Substitutions in an antibody Fv against a PHA accumulation regulator protein

The target is the PHA accumulation regulator DNA-binding N-terminal domain-containing protein from Methylobacterium.

Target sequence, whose residues take no prefix: MPRKKPQPILQLRRYAGSRLYDPDSKTYISAEDLQRFRMEGHRISVRDVETGQDVTEACINYRIH

Starting Fv, with heavy (H:) and light (L:) chains each numbered sequentially: VH: EVQLVQSGAEVKKPGSSVKVSCKASGGTFSNHGISWVRQAPGQGLEWMGVIILINDHIDYAQKFQGRVTITADESTSTAYMELSSLRSEDTAVYYCAREGEFGPPISIQYWGQGTLVTVSS VL: NFMLTQPHSVSESPGKTVTISCTRSSGKIEYAGVQWYQQRPGSAPTTVIYEDKKRPSGVPDRFSGSIDSSSNSASLTISGLKTEDEADYYCQSLDLSKGYLVFGGGTKLTVL

Folding the sequences together gives this model.
């Protein structure tokens, strides 16, 4: 699919090592939602609230951290 | 508007179990946390655990691990808390509490009316 | 795990200002955030402050919250005290690693 412009980064937070939270919608989201957003072309950033580290790759690949 | 309506007061014998229901209305259900908080007579608030359906996430405070079971039914927008092996010190008002749309950190915006559980012989 | 320590009671006259403290024993309070709940006798709690200093709709602006990073504490300040403010007040913070809620022991506010 041709791309015209990069989409904004969807900035998510991870609580308690597993709870994915979207601060814009103010709701939790599922791992399935994350994969769907990715397949729809959203750029994803996930930051762990305890460590402050970027955990995007782990969340996308279902890795445990 | 979001409302949480709990089941009625119960009187239980030591060693039995109690299951309290909490029906949510006026909002979305599965993508918010539902916590259970209890308050013994004259005492403070004590967090028991949380369920977040969309994450398949359930956590319990260590004090209640092994005695508490928190479940939910999305089709009825109802959460349940079951406490087993009841003792007299489990006499308390039990609240369900839903996270709001305030944003992080996760905070409670909506409280149920409370359910008094009395454990006596 | 950590504790949140509040004074057991405070009192003040109508029209005056009171401050209720909440000290976190470990972990930085400014990262976890603080909520404040009001509970009148015989009633369920209601939220008066969230995210340190934000007020839900309908909570009067005489209720305010603050964080002091150097003492690892939060404060609820109620100005222009009214007799209807007589209640128990609880602070609450989040355990960031476990994602569970921790409540302070509560403070009884008496308005004389």
């Amino acid at each position: 699919m041709p791309r015209k412009k990069p989409q904004p980064i969807l900035q998510l937070r991870r609580y308690a090592g597993s709870r994915l939270y979207d601060p814009d919608s103010k709701t939790y989201i599922s791992a399935e939602d994350l994969q769907r957003f990715r397949m729809e072309g959203h750029r994803i950033s996930v930051r762990d609230v305890e460590t402050g580290q970027d955990v995007t790759e782990a969340c996308i690949n279902y890795r445990i951290h | 508007e979001v409302q949480l309506v709990q089941s009625g007061a119960e009187v239980k014998k030591p060693g039995s179990s109690v299951k309290v229901s909490c029906k949510a209305s006026g909002g979305t259900f599965s993508n918010h946390g539902i916590s259970w908080v209890r308050q013994a007579p004259g005492q403070g608030l004590e967090w028991m655990g949380v369920i977040i359906l969309i994450n398949d996430h359930i956590d319990y405070a260590q004090k209640f691990q092994g005695r508490v079971t928190i479940t939910a039914d999305e089709s009825t927008s109802t959460a349940y808390m079951e406490l087993s092996s009841l003792r007299s010190e489990d006499t308390a008002v039990y609240y369900c509490a839903r996270e709001g749309e305030f944003g992080p950190p996760i905070s409670i915006q909506y409280w149920g009316q409370g359910t008094l559980v009395t454990v006596s012989s | 795990n950590f504790m949140l320590t509040q004074p057991h009671s405070v009192s003040e006259s109508p029209g005056k200002t009171v401050t209720i403290s909440c000290t976190r024993s470990s972990g930085k309070i400014e990262y976890a955030g603080v909520q404040w709940y009001q509970q009148r006798p015989g009633s369920a709690p209601t939220t008066v402050i969230y995210e340190d200093k934000k007020r839900p709709s309908g909570v009067p602006d005489r209720f305010s919250g603050s964080i002091d990073s150097s003492s690892n504490s939060a404060s609820l300040t109620i100005s222009g005290l009214k007799t209807e403010d007589e209640a128990d007040y609880y602070c609450q913070s989040l355990d960031l690693s476990k994602g569970y809620l921790v409540f302070g022991g509560g403070t009884k506010l008496t308005v004389l």

Every structure and binding outcome here is computed, and none has been measured.

Round 1. What does L:L94V, in CDR-L3, do to the starting design? Prediction: It is tolerated, with about the same modelled affinity. The leucine rests against target Y15, whereas the shorter valine has no steady partner. Elsewhere, the backbone of H:E101 gains a hydrogen bond to K26, which may offset the loss. The starting design remains the incumbent, the best so far and the basis for the next substitution.

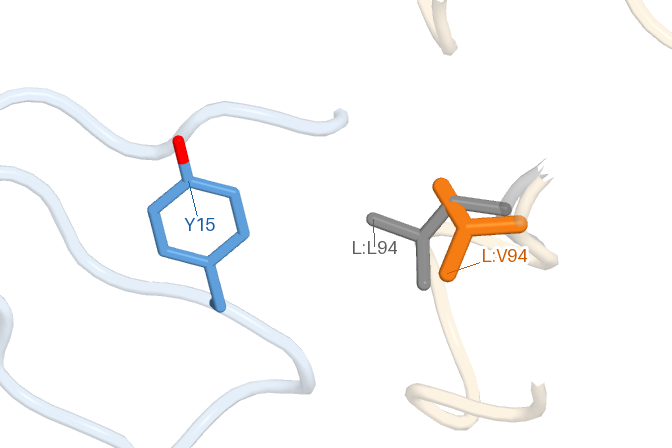
L:L94V beside Y15, with the old side chain in gray, the new one in orange and target residues in blue. In every panel, a dashed line is a polar contact in that particular model; the text counts only contacts that most of the models share.

Round 2. How does H:F102P, in CDR-H3, fare? Prediction: Computed affinity increases greatly, and the variant becomes the incumbent. The phenylalanine only grazes K26, but proline nestles against Y21, K26, T27 and Y28. Its compact ring probably fits this tyrosine-rich strand surface better and may steady the loop. Other contacts shift too: H:N31 trades a backbone-to-backbone hydrogen bond with Y28 for side-chain bonds to the K26 and Y28 backbone, and H:N55 gains one to the L20 backbone. H:I54 leaves S30, and H:H57 loses its hydrogen bond to R19.

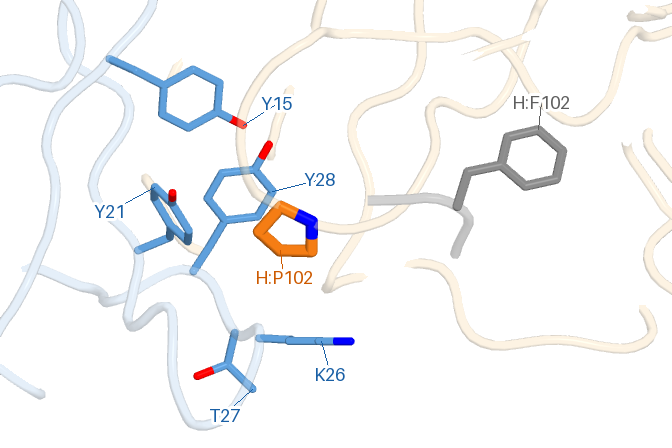
H:F102P among Y15, Y21, K26, T27 and Y28, with the old binder laid onto the new pose.

Round 3. What follows from H:G103D, one position along? Prediction: It is expected to hurt severely. The glycine's backbone forms a hydrogen bond to Y15, while the aspartate variant cannot be placed reliably on the target, so its contacts are unknown. The loop may depend on glycine's small size or backbone freedom.

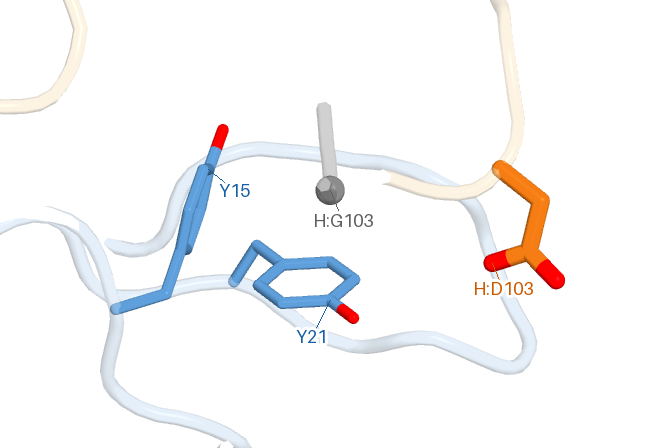
H:G103D near Y15 and Y21, with the variant laid onto the earlier design's pose.

Round 4. What is the joint effect of H:N31I, in CDR-H1, and L:G99A, in CDR-L3? Prediction: The variant is a poorer predicted binder than the incumbent. Isoleucine gives up the asparagine's hydrogen bonds to the K26 and Y28 backbone and its contact with T27, and merely brushes Y28. L:A99, like the glycine, only skims A16 and R19. H:P102 loses K26, while the H:G103 backbone gains a hydrogen bond to Y28. The decline cannot be assigned to either substitution alone.

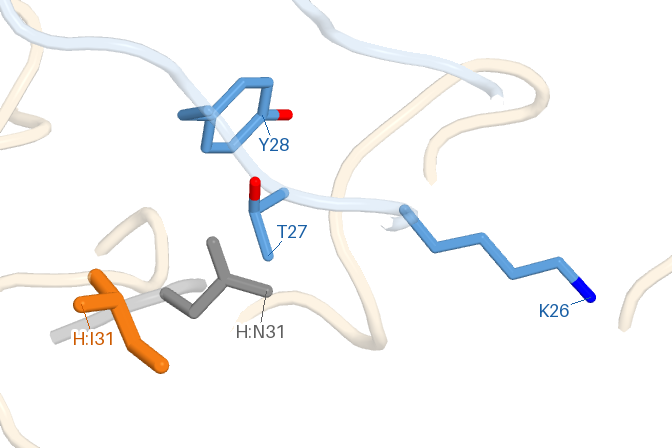
H:N31I beside K26, T27 and Y28.

Round 5. What happens with H:N55D, in CDR-H2, together with L:G99I? Prediction: Modelled affinity decreases sharply. In the incumbent, H:N55 lies against Y28 and hydrogen-bonds to the backbone of L20 and I29, while L:G99 lightly touches A16, G17 and R19. No trustworthy arrangement emerges for the variant. A negative charge near the target backbone or a bulky group in place of glycine could be responsible, but this round does not separate them.

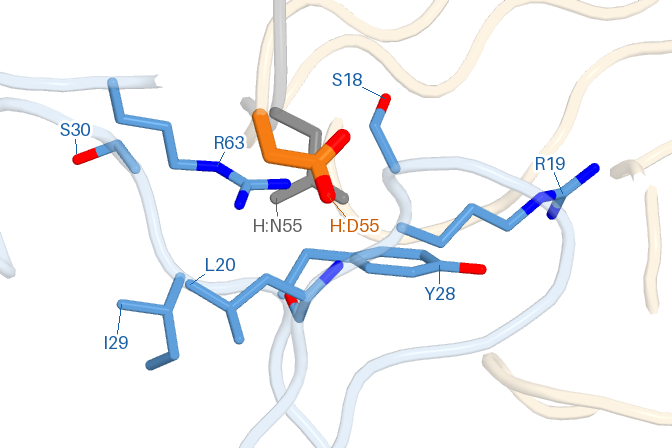
H:N55D near R19, L20, Y28 and I29, with the variant laid onto the earlier design's pose.

Round 6. How does the design respond to L:S97Y, in CDR-L3? Prediction: The substitution is expected to be tolerated, and the incumbent stays. Serine makes only glancing contact with the target loop residues A16, G17 and E50, and tyrosine finds no lasting partner. This side chain seems to contribute little in either form.

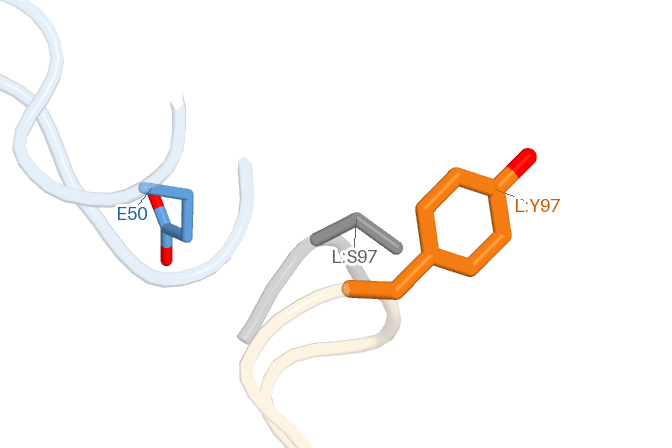
L:S97Y near E50.

Round 7. What comes of H:E99D, in CDR-H3? Prediction: This is a far poorer predicted binder. Glutamate forms a salt bridge with R19 in the incumbent, and with aspartate the Fv has no dependable position on the target. Since the charge is unchanged and the side chain is one carbon shorter, reach or shape probably matters, whether toward the target or within the antibody.

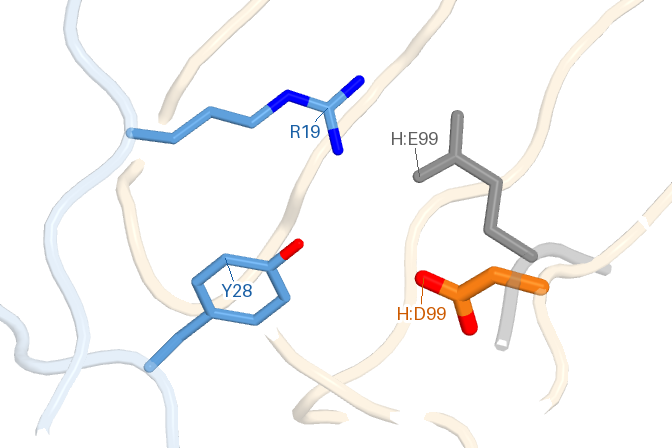
H:E99D near R19 and Y28, with the variant laid onto the earlier design's pose.

Round 8. What does H:I52G do in CDR-H2? Prediction: It is expected to be highly damaging. Isoleucine presses against R19 and Y28, and glycine keeps neither contact. The hydrogen bonds from H:N31 to K26 and from H:N55 to L20 also go, as does the contact of H:P102 with K26, although the H:G103 backbone gains a bond to Y28. Removing the hydrophobic side chain probably leaves a gap that unsettles its surroundings.

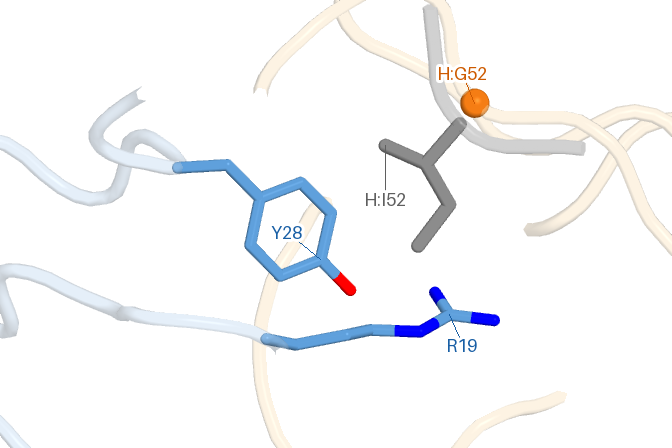
H:I52G beside R19 and Y28.

Round 9. How do H:N55L and H:H57L, both in CDR-H2, fare together? Prediction: The pair is expected to be advantageous, and both leucines enter the incumbent. H:L55 gives up the hydrogen bonds to the L20 and I29 backbone and lies against R19 as well as Y28. H:L57 only grazes S18 and R19, where histidine has a hydrogen bond to the first and close contact with the second. Nonpolar contact with the tyrosine ring and the arginine's carbon chain may outweigh the lost bonds, though neither substitution can take the credit alone.

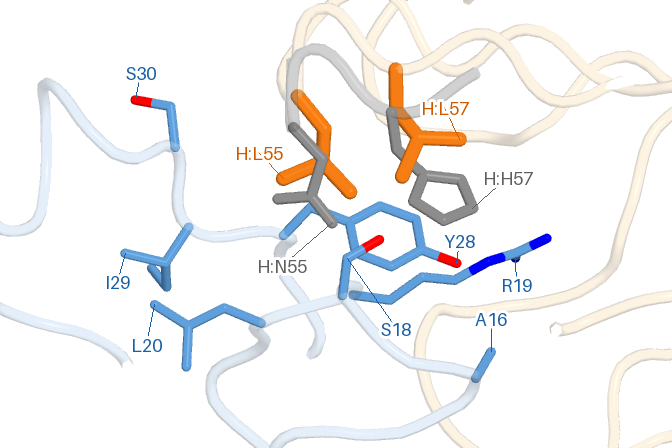
H:N55L and H:H57L among S18, R19, L20, Y28 and I29.

Round 10. What results from combining H:I54L, in CDR-H2, with H:G103L? Prediction: Computed affinity decreases. Position H:54 rests on Y28 with either side chain. H:L103 exchanges the glycine's backbone hydrogen bond to Y15 for contact with Y21, P23 and K26. Meanwhile H:P104 loses V49, H:I106 loses R19, H:L57 closes on R19, and the R19 salt bridge passes from H:E99 to H:D59. Bulk at H:103 may displace CDR-H3, in keeping with round 3, but H:I54L could contribute too.

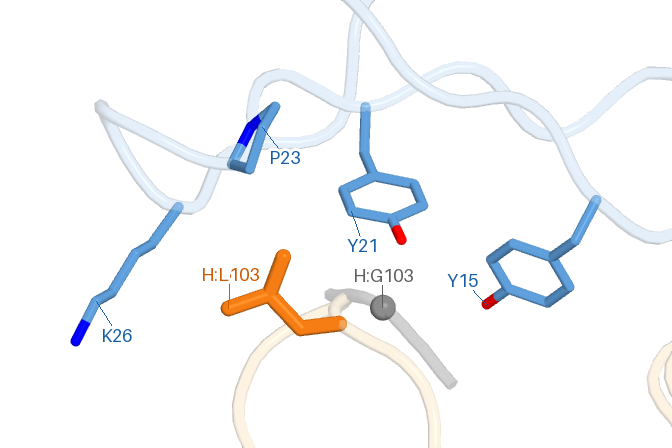
H:G103L among Y15, Y21, P23 and K26.

Round 11. Where does H:P104G, in CDR-H3, leave the design? Prediction: It is expected to hurt greatly. Proline sits against Y15, Y21 and V49, whereas glycine just brushes Y15. H:I106 also loses Y15, and H:P102 loses K26 while gaining a backbone hydrogen bond to Y21. The proline ring likely supplies both nonpolar surface and loop rigidity.

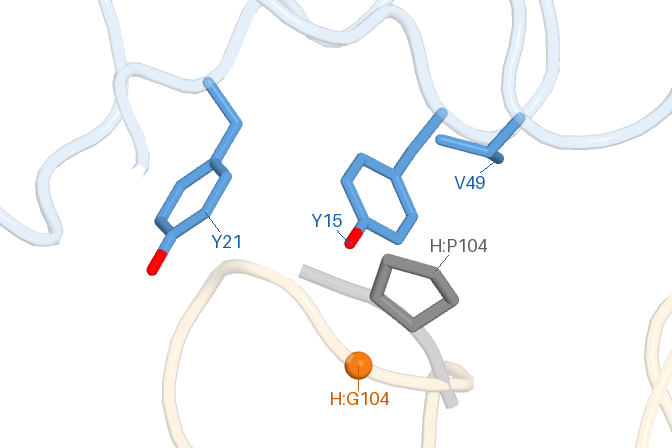
H:P104G beside Y15, Y21 and V49.

Round 12. What is the effect of H:L55F? Prediction: Phenylalanine makes a poorer predicted binder. It keeps the leucine's contacts with R19 and Y28 and adds L20, but H:P102 comes away from Y21. The larger ring may shift the Fv enough to spoil the fit of CDR-H3, so an added local contact need not improve the whole interface.

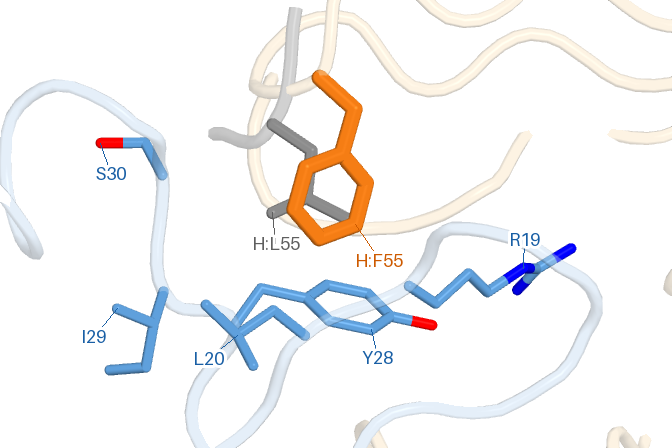
H:L55F beside R19, L20 and Y28.

Round 13. How does H:N31R compare with the incumbent? Prediction: It is a better predicted binder and is carried forward. Arginine forfeits the asparagine's hydrogen bonds to the K26 and Y28 backbone and only skims Y28, so its own contacts do not explain the gain. Elsewhere, H:E101 settles against K26, H:L57 meets R19, and H:D59 takes over the R19 salt bridge from H:E99. H:G103 loses its bond to Y15, and H:I106 leaves R19. The benefit may be indirect.

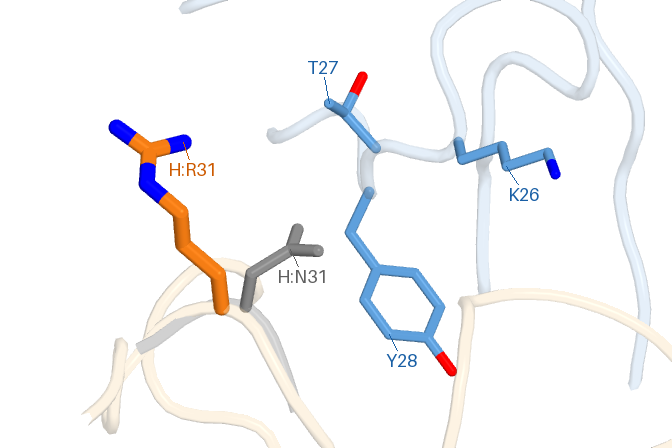
H:N31R near K26, T27 and Y28.

Round 14. What happens when H:L55G accompanies H:D59E in CDR-H2? Prediction: Modelled affinity decreases steeply. Glycine replaces the leucine's close fit against R19 and Y28 with faint touches on Y28, I29 and S30. H:E59 hydrogen-bonds to S18 instead of pairing with R19, whose salt bridge returns to H:E99. H:L57 gains S18 and H:G103 regains Y15, but H:E101 loses K26, L:L94 loses Y15, and the L:G99 backbone loses its bond to R19. Lost nonpolar contact, the longer acid or both may be the cause.

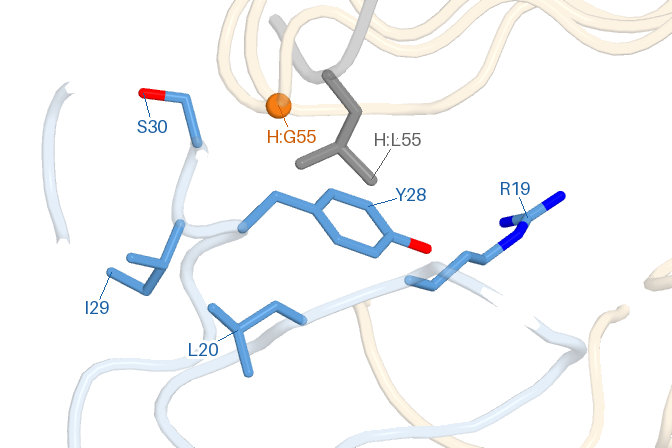
H:L55G near R19, Y28, I29 and S30.

Round 15. What does H:I106F bring to CDR-H3? Prediction: It is expected to be damaging. Both side chains lie against Y15, but with phenylalanine H:P102 loses Y21, K26 and T27. H:R31 gains contact with T27 and hydrogen bonds to the Y28 backbone, apparently without making up the difference. The bigger side chain may lever the loop away from the target's strands.

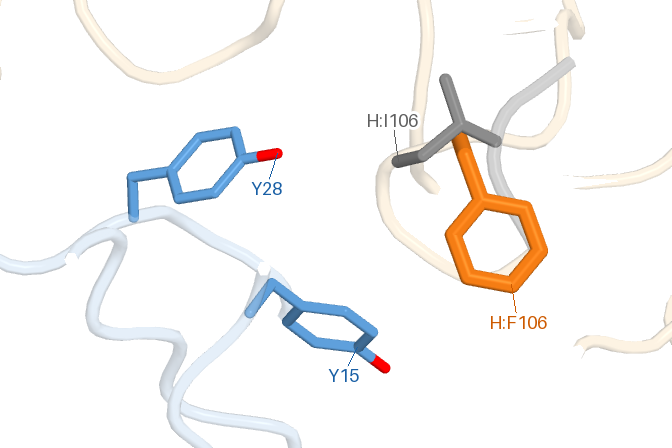
H:I106F with Y15 and Y28.

Round 16. How does H:I52D turn out? Prediction: The variant is a much poorer predicted binder. Aspartate still meets Y28, as isoleucine does, but R19 changes partners, leaving H:L57 and H:D59 for H:I106 and a salt bridge with H:E99. H:E101 loses K26, and H:G103 regains its bond to Y15. Taken with round 8, this suggests that H:52 needs hydrophobic bulk, and that a charge is costly to bury here.

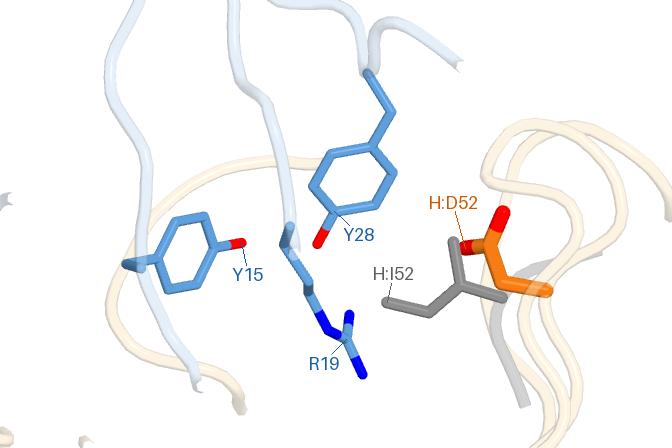
H:I52D with Y15, R19 and Y28.

Round 17. What follows from H:E99S? Prediction: Computed affinity decreases greatly. The glutamate only grazes Y28 in the incumbent, yet the serine variant has no reliable placement on the target. Direct contacts do not explain this. Since aspartate also fares badly, the glutamate may support the shape of CDR-H3 or the charge balance near R19.

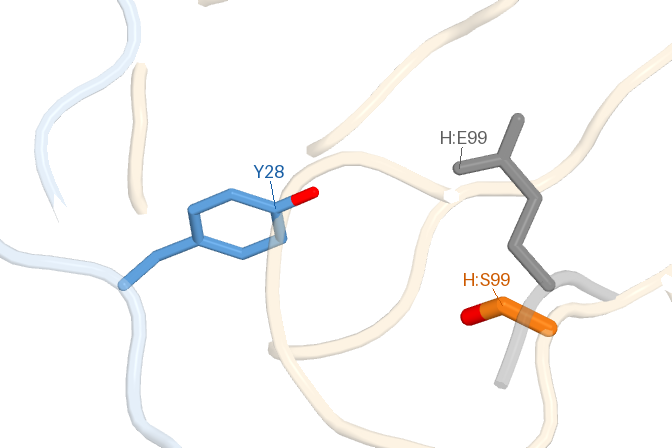
H:E99S near Y28, with the variant laid onto the earlier design's pose.

The best design overall is the incumbent from round 13. It carries H:F102P, H:N55L, H:H57L and H:N31R, has a confidently modelled interface, and is a far better predicted binder than the start.

Its sequence is: VH: EVQLVQSGAEVKKPGSSVKVSCKASGGTFSRHGISWVRQAPGQGLEWMGVIILILDLIDYAQKFQGRVTITADESTSTAYMELSSLRSEDTAVYYCAREGEPGPPISIQYWGQGTLVTVSS VL: NFMLTQPHSVSESPGKTVTISCTRSSGKIEYAGVQWYQQRPGSAPTTVIYEDKKRPSGVPDRFSGSIDSSSNSASLTISGLKTEDEADYYCQSLDLSKGYLVFGGGTKLTVL

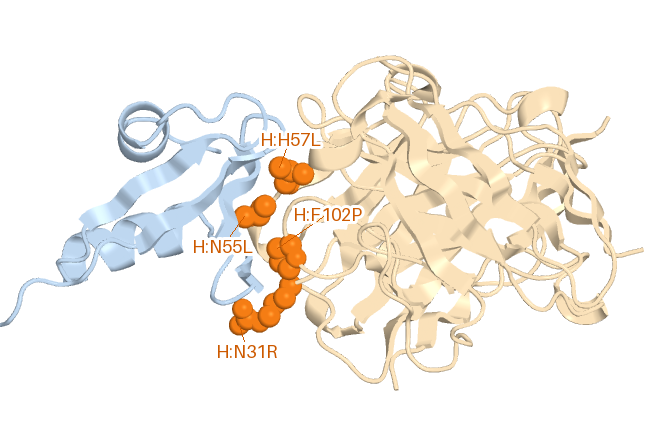
The whole final complex, with the target in pale blue, the binder in pale orange and the side chains that differ from the start as orange spheres.

Against this target, the predictions favor compact nonpolar side chains on Y15, Y21 and Y28, with an acidic partner for R19. In CDR-H3, proline at H:102 covers Y21 and the K26 to Y28 stretch, proline at H:104 covers Y15, Y21 and V49, isoleucine at H:106 meets Y15, and H:E101 rests against K26. In CDR-H2, the aliphatic H:I52, H:I54, H:L55 and H:L57 cover Y28 and R19, while H:D59 supplies the salt bridge. CDR-L3 adds leucines at L:94 against Y15 and L:96 against E50, with backbone hydrogen bonds from L:L96 to A16 and from L:G99 to R19. Valine at L:94 and tyrosine at L:97 are tolerated where tried.

The predictions also favor arginine at H:31, glutamate at H:99 and glycine at H:103, although none has a prominent contact in the final complex. They disfavor phenylalanine at H:55, H:102 and H:106, glycine at H:52 and H:104, aspartate at H:52 and H:103, and shortening H:99 to aspartate or serine. Several poorer variants gain a contact while loosening the hold of the CDR-H3 prolines, so each substitution is best judged by its effect on the whole predicted interface.